The starting design, a 76-residue minibinder, lay with its third and fourth helices against the strands and neighbouring loops of the PTS transporter subunit EIIB from Schaalia sp. 19OD2882.

Target sequence: MAMAFVDALGGPKNLEDVEPCVLRIRVEVADPALVDEKGLRITGVLAVVRSRSIVQVVAGPPSDGIAEEMIALLERAGQEGAQESGRWTRTQECLPLSSADTGPS

Starting binder: SEKEKILNALKDLIKKLEKVKEKEFEKVIDEKLKENPGSKMVVIILKSIKKIVKEVDAKNALILIKAMYKAVKNAN

Backbone model:
Amino acid sequence: MAMAFVDALGGPKNLEDVEPCVLRIRVEVADPALVDEKGLRITGVLAVVRSRSIVQVVAGPPSDGIAEEMIALLERAGQEGAQESGRWTRTQECLPLSSADTGPS
Amino acid sequence: SEKEKILNALKDLIKKLEKVKEKEFEKVIDEKLKENPGSKMVVIILKSIKKIVKEVDAKNALILIKAMYKAVKNAN
């Protein structure tokens, strides 16, 4: 599912940010014209919303895991393409609950 | 149950948001956060929704929130 989303969003070079956002995935793209929304509307996706360069996909409880796999695919693509600095660095604004920094209590 | 708390909070939020204008969405969400929902997951979901309403218009926000409700309802 993660590779299908990366491809539908215009490929690794078009993805500037991928954020897991509890029940949904928030993606910032470089060129919105490259986004294949039909390719995002696959089984398990409940909604796709596009606003400017932001694409949001509601995939429910699997969303955080899918977003992490997308990030891993982007990092792997950077390694194989001899690109070392990426634009797909994770932001903390929408971190998953289970990975939130609540452990030190 | 945690699922029931999430579903009830989302259903109530959706009903309230449908009755107000876009500029009131953040206030409605803030009021629900202040009601002390008694569930950490509900708080996290409401905070995620607060980010939604800052980034998209009322129509798209409701589309996303309703999809989140359905996603929780369908999860077992």
């Amino acid at each position: 599912m993660a590779m299908a989303f990366v491809d539908a969003l215009g490929g690794p070079k078009n993805l500037e940010d991928v954020e897991p956002c509890v029940l949904r995935i928030r993606v910032e793209v470089a060129d919105p014209a490259l986004v294949d929304e039909k390719g995002l509307r696959i089984t398990g996706v409940l909604a796709v919303v596009r606003s400017r360069s932001i694409v949001q996909v509601v995939a429910g409880p699997p969303s955080d895991g899918i977003a992490e796999e997308m990030i891993a695919l982007l990092e792997r693509a950077g390694q194989e393409g001899a690109q070392e600095s990426g634009r797909w660095t994770r932001t903390q604004e929408c971190l998953p609950l289970s990975s939130a920094d609540t452990g030190p209590s | 149950s945690e699922k029931e708390k999430i579903l009830n909070a989302l259903k109530d939020l959706i009903k309230k948001l449908e009755k107000v204008k876009e500029k009131e969405f953040e206030k409605v969400i803030d009021e629900k956060l202040k009601e002390n929902p008694g569930s950490k997951m509900v708080v996290i979901i409401l905070k995620s929704i607060k980010k939604i309403v800052k980034e998209v218009d009322a129509k798209n926000a409701l589309i996303l929130i309703k999809a989140m409700y359905k996603a929780v309802k369908n999860a077992n």

Helix 3 made the more polar contacts: binder Ser48 and Ile52 met target Arg24, and Glu55 paired with target Arg26. Helix 4 covered a hydrophobic patch formed by target Leu23, Leu46, Val49 and Val58. Below, residues belong to the binder unless assigned to the target. Nothing was measured in a laboratory; all structures and outcomes were computed.

The first mutant, valine 42 to alanine with lysine 51 to arginine, was predicted to bind better and became the incumbent. Position 42 made no lasting contact either way. Lys51 had formed a salt bridge with target Glu93, whereas Arg51 paired with target Glu19 on a strand. The new pairing is the likelier cause, though neither substitution was tested alone.

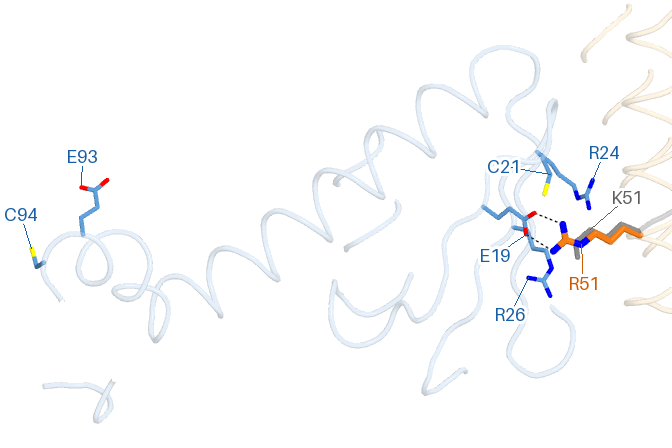
Lysine 51 to arginine near target Glu19, Arg26 and Glu93, with the old side chain gray, the new one orange and target residues blue. In every panel, a dashed line is a polar contact in that particular model; only those that persist from model to model count as bonds in the text.

With isoleucine 45 to threonine and glutamate 55 to proline, the modelled interface deteriorated sharply. Thr45 gave up the packing against target Leu23, and Pro55 traded the salt bridge to target Arg26 for a backbone hydrogen bond to target Ser51. Proline may also have strained the helix.

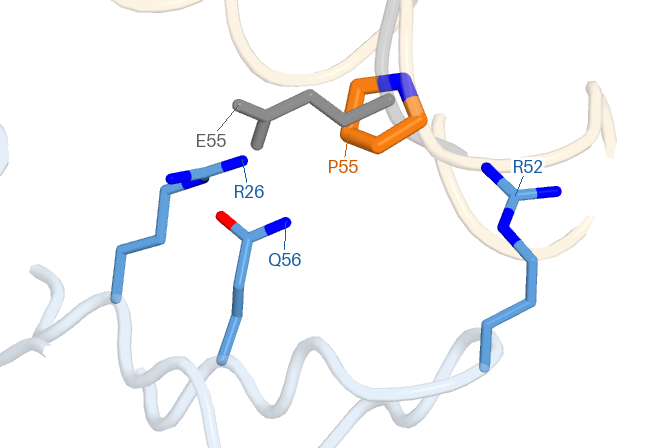
Glutamate 55 to proline near target Arg26, with the old binder overlaid on the new pose.

Changing isoleucine 45 to valine and leucine 64 to methionine was expected to reduce affinity. Val45 still touched target Leu23 and Met64 additionally reached target Val58, but Ile63 left target Val49. The longer methionine may have unsettled its neighbour.

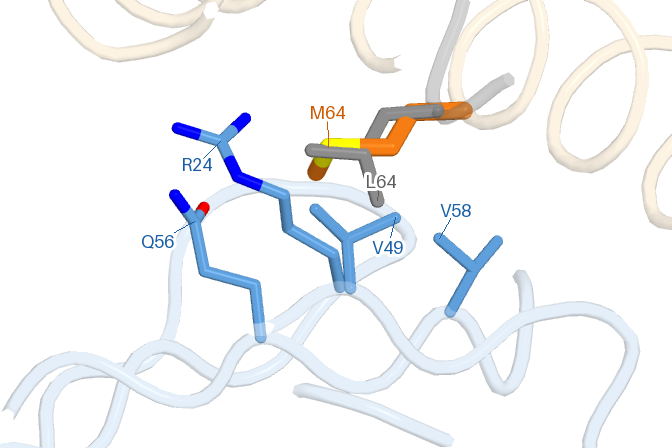
Leucine 64 to methionine among target Val49, Gln56 and Val58.

Leucine 64 to phenylalanine with alanine 67 to serine scored far below the incumbent. Phe64 added contacts with target Arg24 and Val58, while Ser67 lost target Leu46. A crowded ring or a hydroxyl on a hydrophobic surface could be responsible; touching more residues need not mean fitting better.

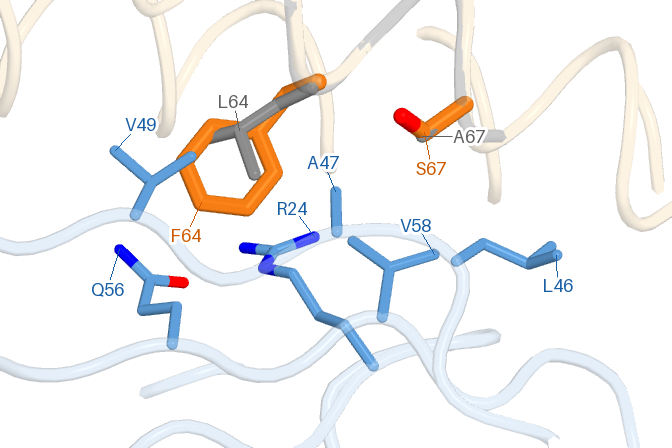
Leucine 64 to phenylalanine and alanine 67 to serine near target Leu46 and Val58, with the old binder overlaid on the new pose.

Alanine 67 to tryptophan with alanine 71 to tyrosine was predicted to be strongly deleterious. Both alanines had lain near target Leu46. The mutant could not be placed reliably, so a lack of room for the rings is only a guess.

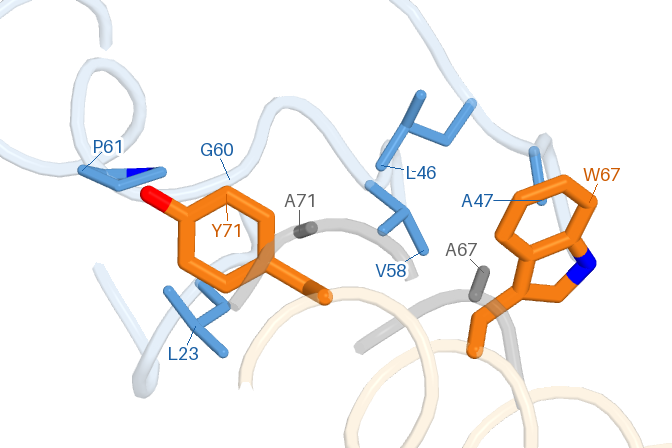
Alanine 67 to tryptophan and alanine 71 to tyrosine, with target Leu46, Val58 and Pro61.

The mutant carrying isoleucine 63 to leucine and alanine 71 to phenylalanine was predicted to bind much worse. Leu63 only grazed target Val49. Phe71 pressed against target Leu46 and the stretch from Val58 to Pro61, while Ile45 and Ala67 lost target Leu23 and Leu46 respectively, as though the ring propped the surfaces apart.

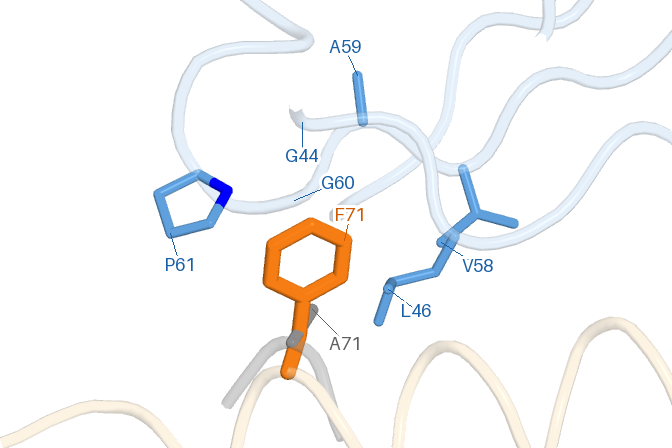
Alanine 71 to phenylalanine beside target Leu46, Gly60 and Pro61.

The modelled interface deteriorated greatly with isoleucine 52 to aspartate and methionine 68 to isoleucine. Asp52 replaced packing on target Arg24 with a salt bridge and hydrogen-bonded to target Gln56. Position 68 shifted from target Leu23 and Val58 to target Arg24, and Ile45 also lost target Leu23. The polar gains apparently did not repay the lost hydrophobic packing.

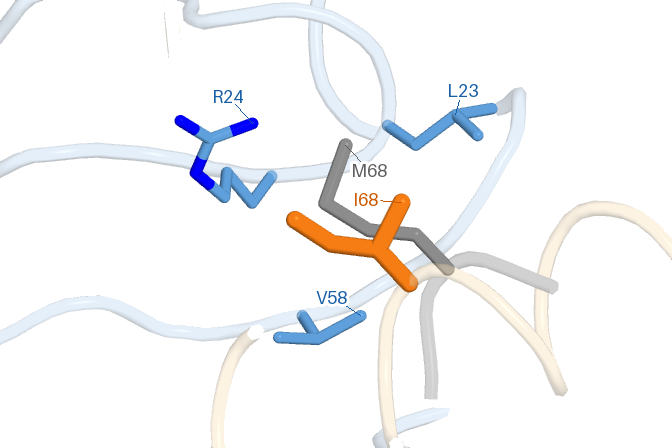
Methionine 68 to isoleucine among target Leu23, Arg24 and Val58.

Isoleucine 45 to alanine with glutamate 55 to arginine was expected to reduce affinity substantially. Ala45 no longer reached target Leu23, and the reversed charge at position 55 paired with target Glu93 instead of target Arg26. Either loss could have mattered.

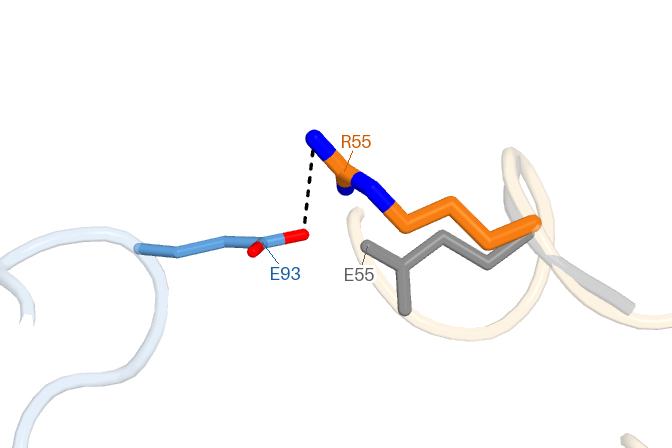
Glutamate 55 to arginine beside target Glu93, with the old binder overlaid on the new pose.

Serine 48 to aspartate with alanine 67 to glycine scored above the incumbent, and both were carried forward. Asp48 turned a hydrogen bond with target Arg24 into a salt bridge and rested against target Val22. Gly67 barely met the target, but Ala71 now settled on target Leu46. Charge pairing, a closer approach of helix 4, or both may explain the gain.

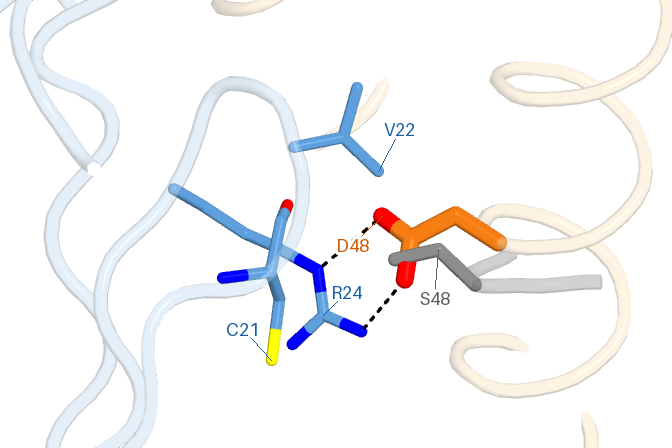
Serine 48 to aspartate beside target Cys21, Val22 and Arg24.

Isoleucine 63 to leucine with methionine 68 to valine was predicted to be neutral, so the incumbent stayed. Leu63 kept the contact with target Val49, while the shorter Val68 only brushed target Leu23 and Val58. The contacts do not explain why this loosening was tolerated.

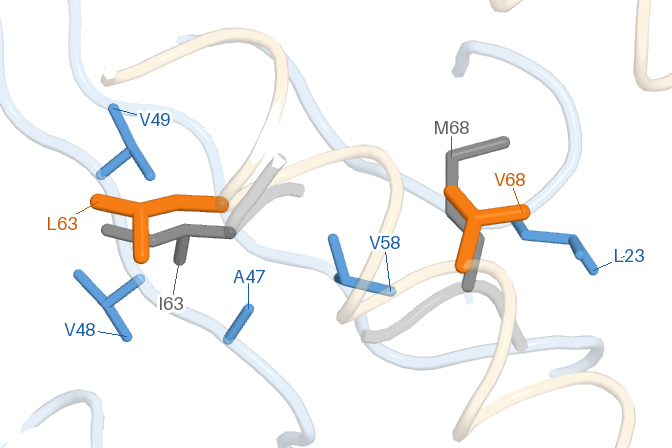
Isoleucine 63 to leucine and methionine 68 to valine near target Leu23, Val49 and Val58.

A mutant with aspartate 48 to leucine and arginine 51 to phenylalanine was predicted to bind far worse. No dependable binding arrangement emerged, but neither hydrophobic side chain could have maintained the former salt bridges to target Arg24 and Glu19.

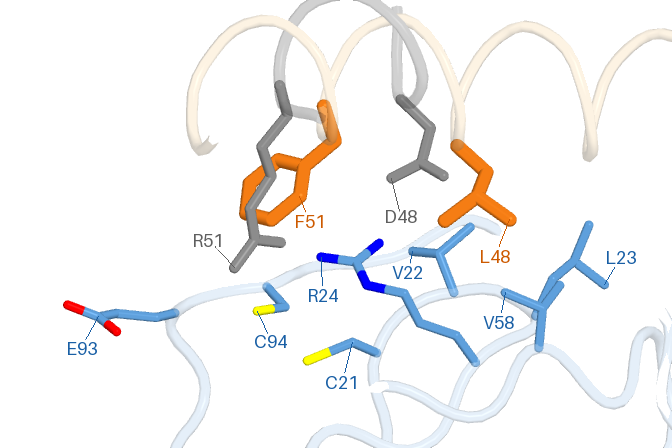
Aspartate 48 to leucine and arginine 51 to phenylalanine, with target Val22, Arg24 and Glu93.

Isoleucine 52 to glutamine with glycine 67 to valine scored far below the incumbent. Gln52 hydrogen-bonded to target Gln56 but abandoned target Arg24. Val67 lodged against target Ala47 and Val58, while Ile45 and Ile63 came off target Leu23 and Val49 respectively, suggesting that the binder had shifted.

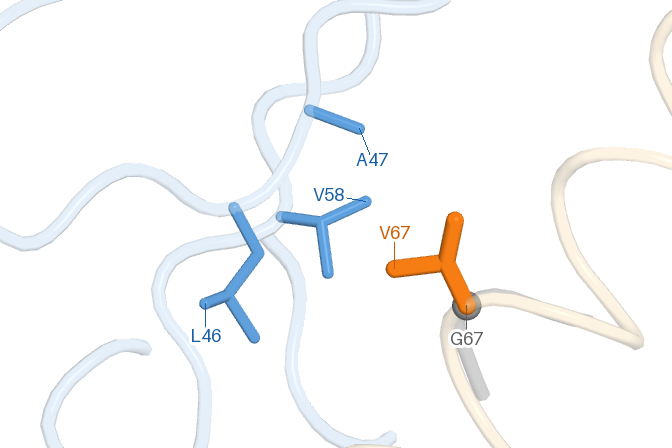
Glycine 67 to valine near target Ala47 and Val58, with the old binder overlaid on the new pose.

Combining isoleucine 63 to arginine with leucine 64 to isoleucine was predicted to be deleterious. Arg63 gained a hydrogen bond to the backbone of target Val48 but approached the like charge of target Arg41. Ile64 picked up target Val58 as Met68 lost it. Repulsion and altered packing are both plausible causes.

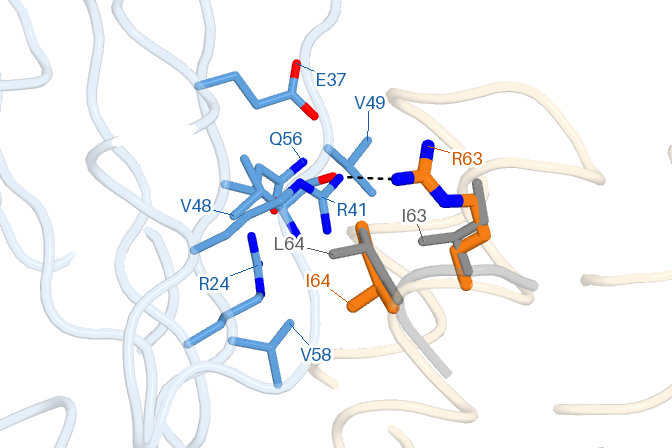
Isoleucine 63 to arginine and leucine 64 to isoleucine near target Arg41, Val48 and Val58.

Aspartate 48 to glutamate with alanine 71 to phenylalanine was expected to reduce affinity greatly. Glu48 kept the aspartate's contacts, whereas Phe71 again spread over target Val58 to Pro61, and Ile45 again lost target Leu23. The repetition points toward the ring without isolating it.

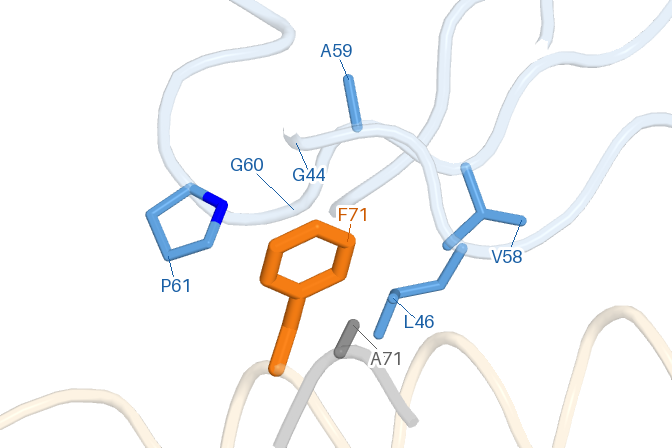
Alanine 71 to phenylalanine beside target Leu46, Val58 and Pro61.

With isoleucine 45 to valine and isoleucine 52 to aspartate, the modelled interface deteriorated severely. Position 45 moved from target Leu23 to target Val22, Asp52 paired with target Arg24, and Met68 lost target Val58. Every polar replacement of Ile52 had accompanied a large decline, suggesting that a hydrophobic side chain suits this site.

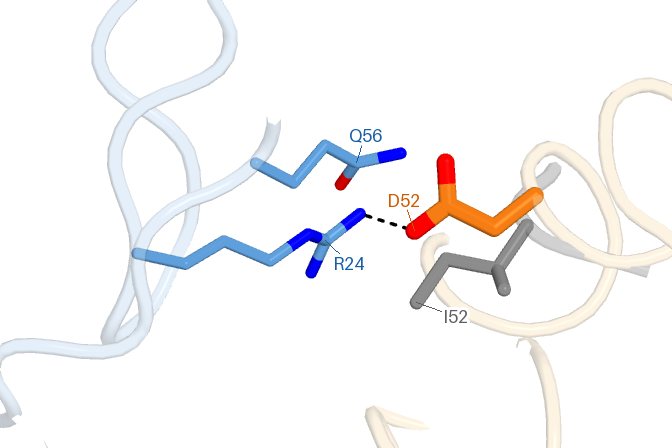
Isoleucine 52 to aspartate near target Arg24 and Gln56, with the old binder overlaid on the new pose.

With asparagine 60 to aspartate and lysine 70 to glutamine, the modelled interface improved, giving a new incumbent. The two positions still rested on target Val49 and Leu46 respectively, while Val72 gained target Leu23 and Ile44 lost target Val22. These contacts explain little, although a more negative binder may suit this arginine-rich face.

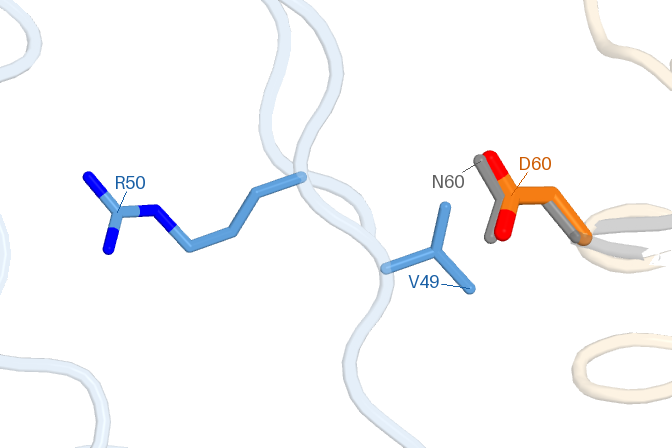
Asparagine 60 to aspartate beside target Val49 and Arg50.

Lysine 15 to serine with alanine 61 to serine scored about level with the incumbent and was not kept. Neither position contacted the target consistently before or after, which fits the outcome.

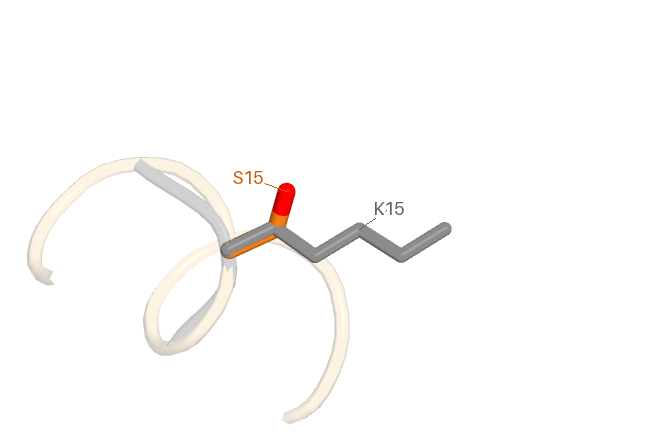
Lysine 15 to serine, with the old binder overlaid on the new pose and no target residue near enough to draw.

The best design therefore combined valine 42 to alanine, serine 48 to aspartate, lysine 51 to arginine, asparagine 60 to aspartate, alanine 67 to glycine and lysine 70 to glutamine. It was predicted to bind far better than the start, with a confidently modelled interface.

Final binder: SEKEKILNALKDLIKKLEKVKEKEFEKVIDEKLKENPGSKMAVIILKDIKRIVKEVDAKDALILIKGMYQAVKNAN

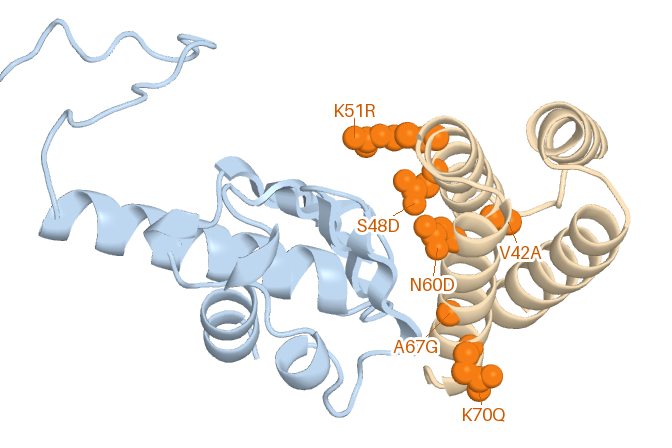
The final complex, with the target pale blue, the binder pale orange and side chains that differ from the start as orange spheres.

On helix 3, the predictions favored complementary charges: Asp48 for target Arg24, Arg51 for target Glu19 and Glu55 for target Arg26, supported by isoleucines at 45 and 52 against target Leu23 and Arg24. On helix 4, they favored aliphatic Ile63 and Leu64 over target Val49, a hydrophobic residue at 68 near target Leu23, and very small residues at 67 and 71, with Asp60 and Gln70 favored as a pair. Because substitutions came in pairs, individual preferences remain inferences. With that caution, the predictions argued against aromatic rings at 64, 67 or 71, polar residues at 52, shortening Ile45, positive charge near target Arg41, and giving up the salt bridges of helix 3.